The target is an archaeal NADH:ubiquinone oxidoreductase 30kDa subunit domain-containing protein: METGKLIQQLGKHKGTSNSSALRSNVGCISVTPEASPAFFTALKEDFAFDHCSLISAVDNQSGFELVYHFSIVGESGQMLEVHVDLPRDTPTIDSITHLWGGADWHEREAYDLMGIYFIGHPDLKRVLLPDGFAGHPLRKDYVYEIHEEEW

The starting design is a 70-residue minibinder: QYISRISEMRILSYLIMAIRFEYDSDDEEYYSRMASYLSPEEKERYRLILYHIFPEKKDKIDELLDRIFQ

Here is the predicted structure of the unmutated complex.
């Protein structure tokens, strides 16, 4: 499917916005966290995206932004970025590990470094930082030097 | 601006893996190029974060960051 037609069809999904072609083989779209479970299910089942290569998390200080990178394995050339804005006070979204097992590690990375919670992840715990490490150090408001006895 | 924002988690994840797990990756050149979009202030923030995570590995952190952040 040509990228322009792909993003046009994806843009009909509830809760989507800002669909565009970034390059001839890379689409881009945003979806709300509330609409994301149905959207990701359609992406896997109806549009045949069978690989989640990366999940990135961005701290915008007012909130967080997730960026998912999808592709079609064995049909090189079609890629999709999916953007989801999360509120800072409740940075949660449903896990996609039931659709793409490869997302397991990516979700744990975002939880570990940014503190984003993935509902339904089978074992959402730190993967990079040492056991017992306090907090999520990539957050812009993380304070790392104060905390021995100083409150 | 946008590229440096979305690269931050990827770069930090790589650096932590390189320090904690002694991950020897063919991807070093890729992460060095990705890090070239970081400001000097952002690079210093990563150094301080890594010192906080691994306070006993400052020499290894400095050696790695000298290669990645050149």
């Amino acid at each position: 499917m040509e990228t322009g037609k792909l993003i046009q069809q994806l843009g009909k999904h509830k809760g989507t916005s800002n669909s565009s072609a970034l390059r001839s083989n890379v689409g881009c779209i945003s979806v709300t966290p509330e609409a994301s479970p149905a959207f990701f299910t359609a992406l896997k089942e109806d549009f045949a995206f069978d690989h989640c290569s990366l999940i990135s998390a961005v701290d915008n200080q007012s909130g967080f932004e997730l960026v998912y990178h999808f592709s079609i394995v064995g049909e090189s050339g079609q890629m999709l970025e999916v953007h989801v804005d999360l509120p800072r006070d409740t940075p949660t979204i449903d896990s996609i590990t039931h659709l793409w097992g490869g997302a397991d590690w990516h979700e744990r990375e975002a939880y570990d470094l940014m503190g984003i919670y993935f509902i339904g992840h089978p074992d959402l715990k730190r993967v990079l930082l040492p056991d017992g490490f306090a907090g999520h150090p990539l957050r812009k408001d993380y304070v790392y030097e104060i905390h021995e006895e100083e409150w | 601006q946008y590229i440096s924002r979305i690269s931050e988690m990827r770069i930090l994840s790589y650096l932590i893996m390189a320090i904690r797990f002694e991950y020897d990756s063919d991807d070093e050149e890729y992460y060095s190029r990705m890090a070239s979009y970081l400001s000097p202030e952002e690079k210093e923030r990563y150094r301080l974060i890594l010192y906080h995570i691994f306070p006993e590995k400052k020499d290894k952190i400095d050696e790695l960051l000298d290669r990645i952040f050149q």

The binder's first helix lies across target strand residues Leu54 to Val58 and a target helix bearing Glu109 and Leu113. Its third helix meets target loops around Phe133 and Tyr144. Every structure here, like every gain, loss or tie, is a computational estimate, not a measurement.

## Step 1

Q: Binder Tyr2 touches target His83, and binder Ile53 rests on target Leu129, Pro130 and Phe133. Is Y2R+I53M predicted to bind more or less avidly than the start?

A: Less avidly. Arg2 forms a salt bridge with target Glu81, while Met53 trades target Pro130 for Pro137. Flexible methionine may fit this loop less well, but either change could be responsible.

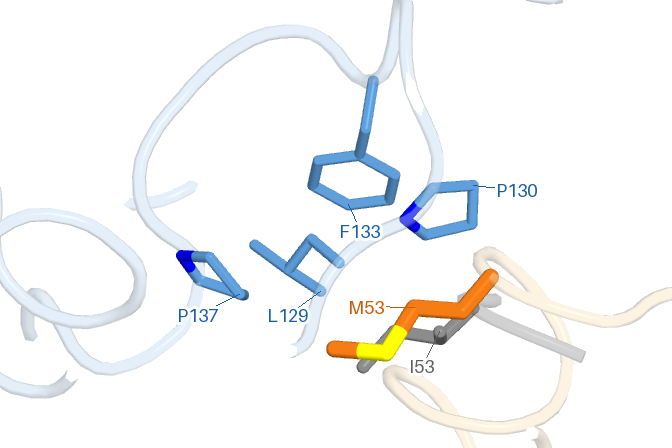
I53M, with the old side chain gray, the new one orange, and target Leu129, Pro130, Phe133 and Pro137 blue. These views use one predicted model apiece and draw its polar contacts as dashes; only those that persist from model to model count as bonds in the text.

## Step 2

Q: Binder Glu8 touches target Leu138 and pairs with Lys140; binder Ile16 meets target Leu128. How does E8M+I16M affect binding strength?

A: Predicted strength decreases. Met16 adds target Leu113 and Leu129, but Met8 only grazes Leu138. The lost salt bridge may outweigh the added packing.

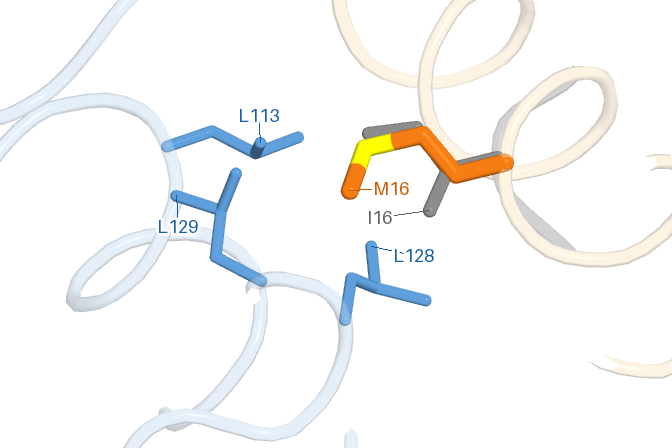
I16M beside target Leu113, Leu128 and Leu129.

## Step 3

Q: Binder Arg5 touches target Val58 and pairs with Glu65; binder Met9 sits among target Ser56, Ala57, Glu109, Ala110 and Leu138. Is R5D+M9F an upgrade?

A: Yes, a predicted upgrade, and it becomes the working design. Asp5 pairs with target Lys140, Phe9 additionally reaches target Leu113 and Met114, and binder Ser13 gains a hydrogen bond to target Glu109. The ring plausibly fills this largely nonpolar pocket better, though the new salt bridge may also contribute.

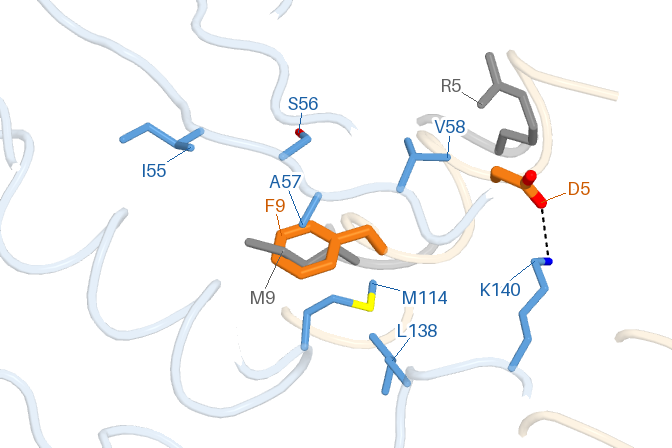
R5D+M9F near target Val58, Met114, Leu138 and Lys140.

## Step 4

Q: Binder Tyr2 now touches target Glu65 and hydrogen-bonds to His83; binder Ile49 leans on target Tyr144. What verdict would you give Y2H+I49L?

A: Favourable; computed binding goes up, and both changes join the working design. His2 has no lasting contact, while Leu49 keeps the packing and adds a backbone hydrogen bond to target Tyr144. Leucine, which suits helices better than isoleucine, may help seat this segment, but neither change is tested alone.

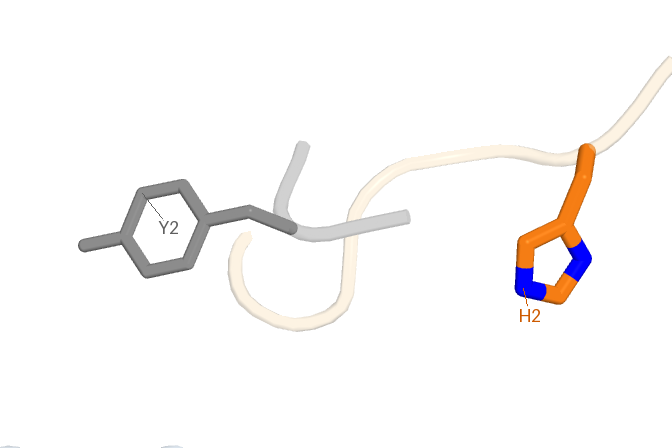
Y2H, with the old binder laid onto the new pose and no target residue near enough to draw.

## Step 5

Q: Binder Arg10 touches target Leu54, pairs with Glu109 and hydrogen-bonds to the Ile55 backbone. Binder Phe21 brushes target Trp105, Val127 and Leu128. Is R10K+F21I positive, negative or null for affinity?

A: Strongly negative, by prediction. Lys10 keeps the salt bridge but loses the backbone bond, and Ile21 falls out of contact. Arginine's branched tip may serve two partners better than lysine can, although losing the ring could matter too.

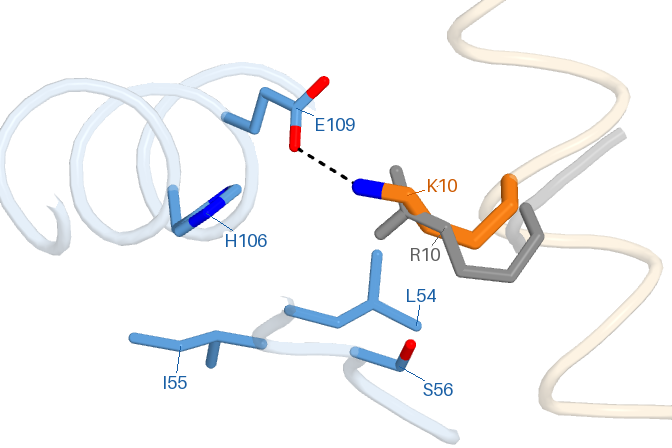
R10K beside target Leu54, Ile55 and Glu109.

## Step 6

Q: Binder Pro40 and Glu44, in the third helix, make no steady target contact. Is P40D+E44K harmful or helpful to the complex?

A: Neither; it is modelled as roughly neutral, so the working design stays. Asp40 remains free and Lys44 reaches target Trp151, a contact apparently worth little.

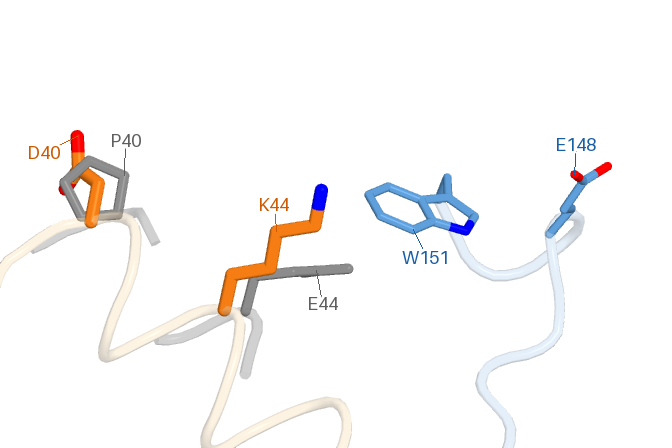
P40D+E44K with target Glu148 and Trp151.

## Step 7

Q: Binder Phe9 occupies the pocket, and binder Leu48 lies against target Ile146 and Trp151. Does F9M+L48N bind more or less avidly than the working design?

A: Less avidly, as computed. Met9 misses target Leu113 and Met114, and Asn48 only skims target Tyr144 and Trp151. Binder Asp5 and Ser13 also lose their polar links. An underfilled pocket is a plausible cause.

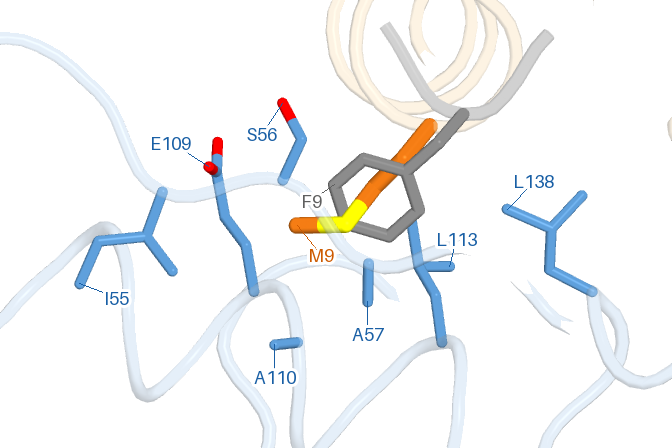
F9M among target Ser56, Ala110, Leu113 and Leu138.

## Step 8

Q: Binder Glu44 has no partner, while binder Leu48 covers target Ile146 and Trp151. What is the impact of E44K+L48D?

A: Predicted binding strength is essentially unaffected, and neither change is kept. Lys44 finds no partner this time, and Asp48 retains only target Ile146. Tolerating a charge suggests that position 48 lies at an exposed edge, which points to F9M as the trouble in step 7.

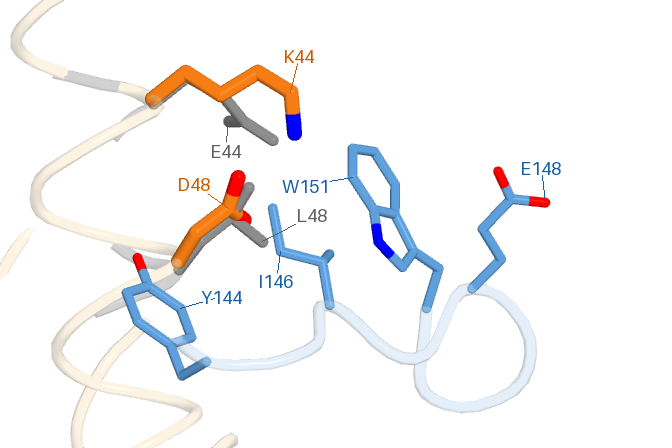
E44K+L48D near target Tyr144, Ile146 and Trp151.

## Step 9

Q: Binder Phe9 reaches target Leu113 and Met114; binder Lys58, in the fourth helix, grazes target Trp151. Is F9M+K58P an upgrade?

A: No, a large predicted downgrade. Met9 again gives up both contacts, and Pro58 has no steady partner. Proline may compound the damage by disturbing its helix.

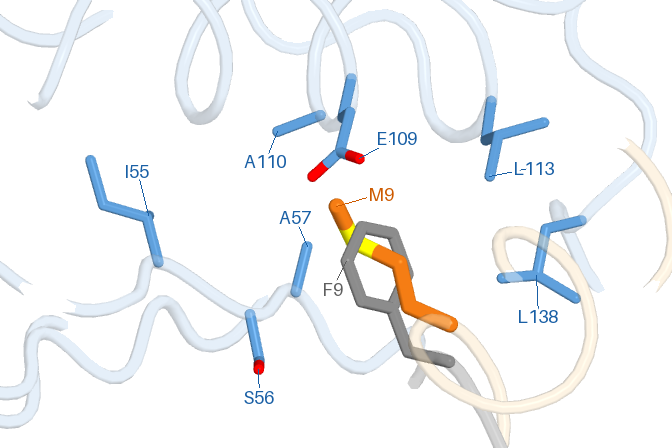
F9M with target Ala57, Glu109 and Leu113.

## Step 10

Q: Binder Arg20 hydrogen-bonds to the backbone of target Leu128 and Leu129, and binder Glu44 is free. What is your verdict on R20K+E44K?

A: Neutral; computed binding is flat, and the working design stands. Lys20 keeps the bond to target Leu128 and lies against that residue, while Lys44 stays free. Lysine seems an adequate donor for this loop.

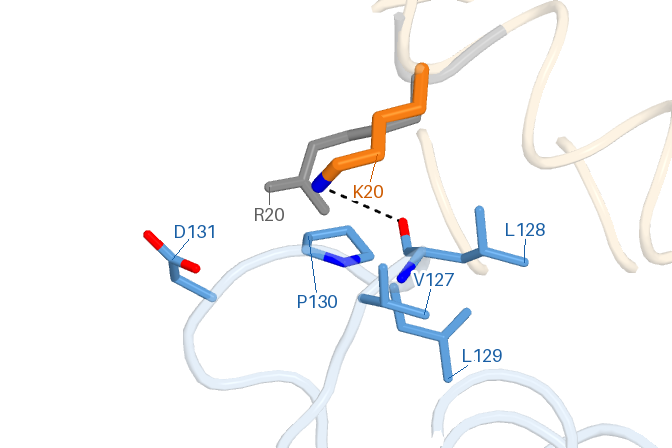
R20K along target Val127 to Asp131.

## Step 11

Q: Binder Tyr51 rests on target Trp151, and binder Phe54, in a loop, on target Pro130. How would you rate Y51R+F54Y for affinity?

A: Negative, the prediction says. Arg51 leaves Trp151 to bond with the backbone of target Glu150, and Tyr54 adds a bond to that of target Leu128. These hydrogen bonds, which compete with water, may not repay the lost aromatic packing.

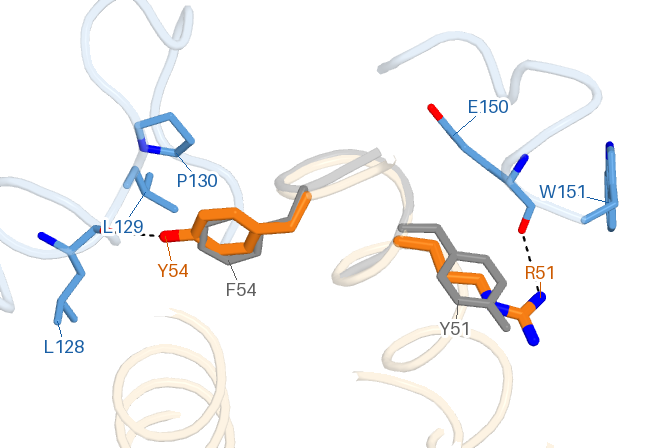
Y51R+F54Y near target Leu128, Pro130, Glu150 and Trp151.

## Step 12

Q: Binder Arg20 holds the target backbone at Leu128 and Leu129; binder Leu48 meets target Ile146 and Trp151. Does R20K+L48D harm or help the complex?

A: Neither, in the prediction, so it is set aside. Lys20 keeps both backbone bonds, and Asp48 merely brushes target Tyr144. Both positions again look tolerant.

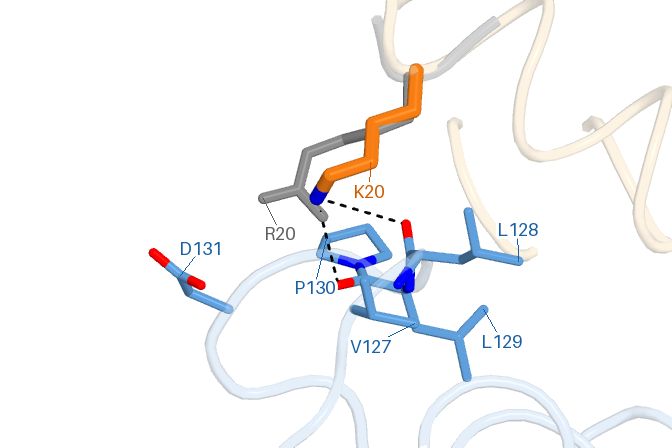
R20K beside target Leu128, Leu129 and Pro130.

## Step 13

Q: Binder Tyr51 touches target Trp151. Binder His52 nestles among target Phe133, Tyr142 and Tyr144, hydrogen-bonding to Tyr142. Would Y51K+H52Y bind more or less avidly?

A: Less avidly, as modelled. Lys51 has no lasting contact, and Tyr52 keeps target Phe133 and Tyr144 but loses Tyr142. Tyrosine may be too long to reproduce histidine's bond, and, as in step 11, position 51 lets go of Trp151.

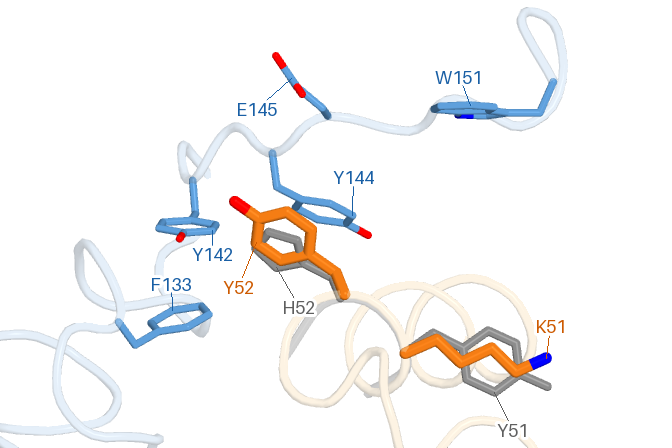
Y51K+H52Y with target Phe133, Tyr142, Tyr144 and Trp151.

## Step 14

Q: Binder Met17 touches target Leu128, and binder Leu49 both contacts and hydrogen-bonds to target Tyr144. What does M17E+L49M do to binding strength?

A: Predicted strength is about the same, and the changes are not kept. Both residues keep their packing partners, but Glu17 nears the like charge of target Glu109, Met49 lacks the backbone bond, and binder Arg10 loses its polar links. The contacts do not explain the tie, which cautions against treating those bonds as essential.

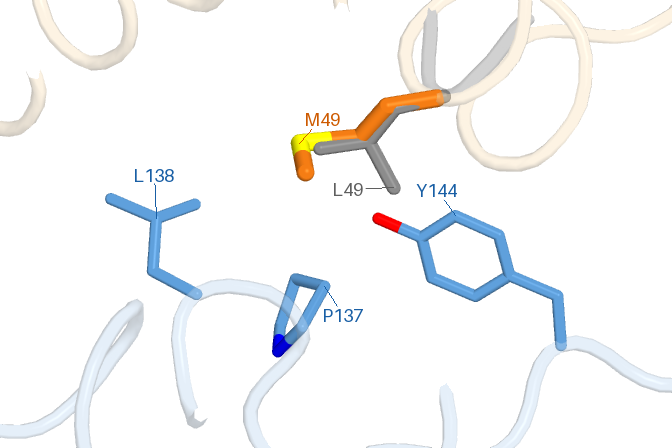
L49M beside target Pro137, Leu138 and Tyr144.

## Step 15

Q: Binder Phe9 sits against target Glu109, Ala110, Leu113 and Met114, while binder Glu44 is unengaged. Is F9E+E44D an upgrade?

A: No, a steep computed downgrade. Glu9 bonds to the backbone of target Ala57 but loses the packing on all four, and Asp44 remains unengaged. The likely cost is a carboxylate in a greasy pocket, close to the target's negative Glu109.

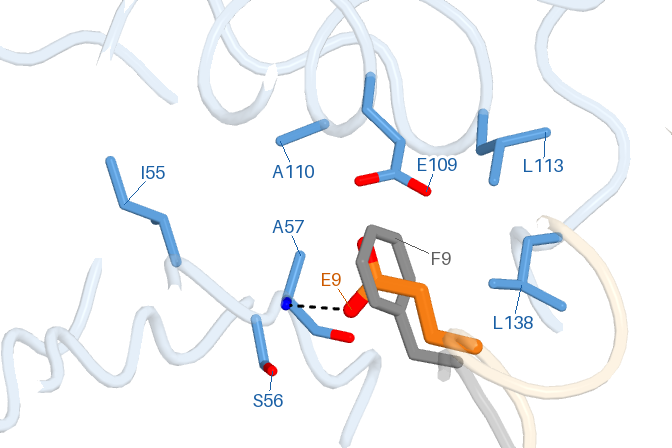
F9E among target Ala57, Glu109, Leu113 and Leu138.

## Step 16

Q: Binder Phe9 fills the pocket, and binder His52 engages target Phe133, Tyr142 and Tyr144. What verdict does F9M+H52N earn?

A: Unfavourable; predicted binding falls sharply. Met9 loses target Leu113 and Met114, and Asn52 exchanges all three aromatic neighbours for a bond to the backbone of target Glu145. Loosening both helices at once probably explains the size of the drop.

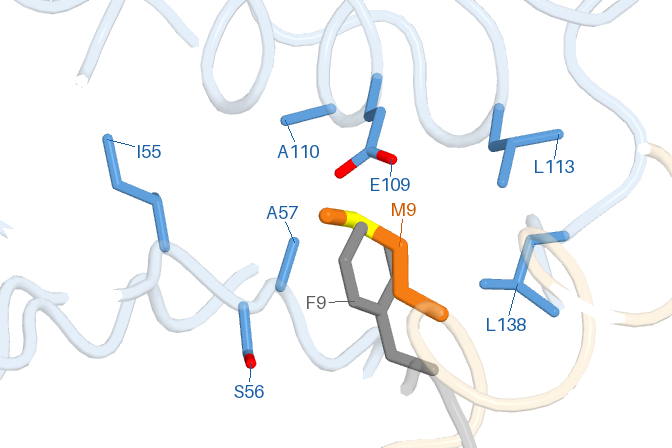
F9M near target Ser56, Glu109 and Leu113.

## Step 17

Q: Binder Phe9 contacts target Leu113 and Met114, and binder Phe54 covers target Pro130. Is F9M+F54Y positive, negative or null for affinity?

A: It is expected to be strongly negative. Met9 falls short of both residues, and Tyr54 only skims target Leu128 and Pro130. Beyond the pocket loss, the added hydroxyl may suit this nonpolar patch poorly.

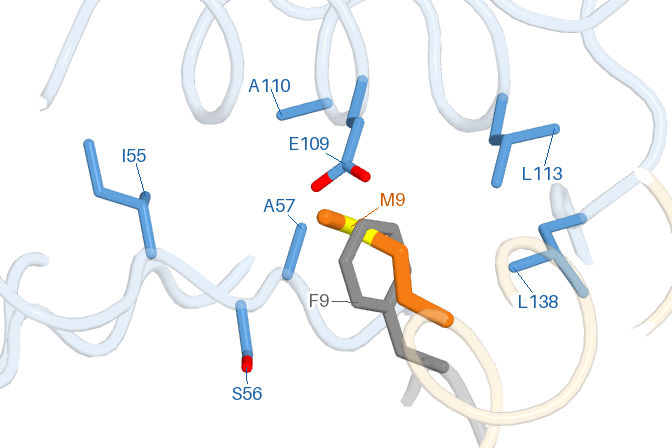
F9M beside target Ala110, Leu113 and Leu138.

## Step 18

Q: Binder Phe21 lightly touches target Trp105, Val127 and Leu128; binder Ile53 presses on target Leu129, Pro130, Phe133 and Pro137. Is F21I+I53V harmful or helpful?

A: Harmful, by prediction. Ile21 loses contact, and Val53 no longer reaches target Pro137. Both side chains shrink, so thinner packing at either position is a reasonable explanation.

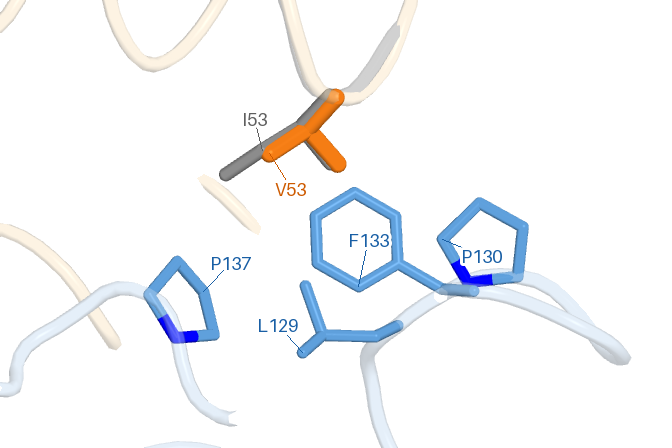
I53V against target Leu129, Pro130, Phe133 and Pro137.

## The resulting design

The best design overall carries Y2H+R5D+M9F+I49L, from steps 3 and 4, and its interface is predicted with confidence: QHISDISEFRILSYLIMAIRFEYDSDDEEYYSRMASYLSPEEKERYRLLLYHIFPEKKDKIDELLDRIFQ

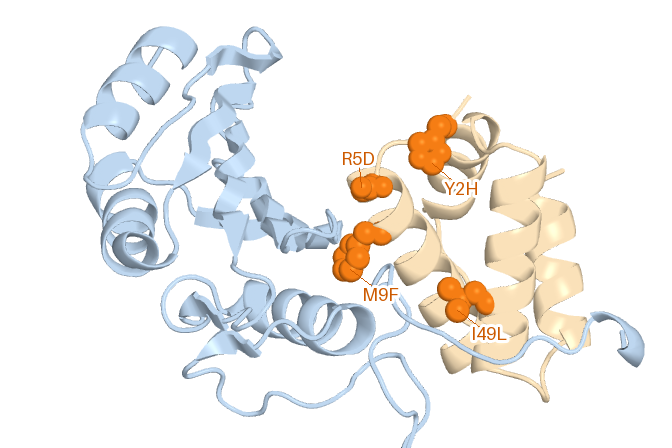
The whole final complex, with the target pale blue, the binder pale orange and the side chains that differ from the start as orange spheres.

Because the changes come in pairs, preferences at single positions remain inferences. On the binder's first helix, the predictions favor Phe9, reaching target Leu113 and Met114; every variant that replaces it with methionine or glutamate fares worse. They favor it together with Asp5 near target Lys140 and Arg10 near target Glu109, while either arginine or lysine at position 20 can bond to the target's loop backbone.

In and just after the binder's third helix, the predictions favor leucine or methionine at 49, aromatic Tyr51 on target Trp151, His52 among the target's aromatic rings, and nonpolar Ile53 and Phe54 around target Pro130. Binder positions 17, 40, 44 and 48 appear to accept charge. The things to avoid are charge in the pocket, proline at binder position 58, smaller side chains at 21 and 53, and new hydrogen bonds bought at the expense of aromatic packing.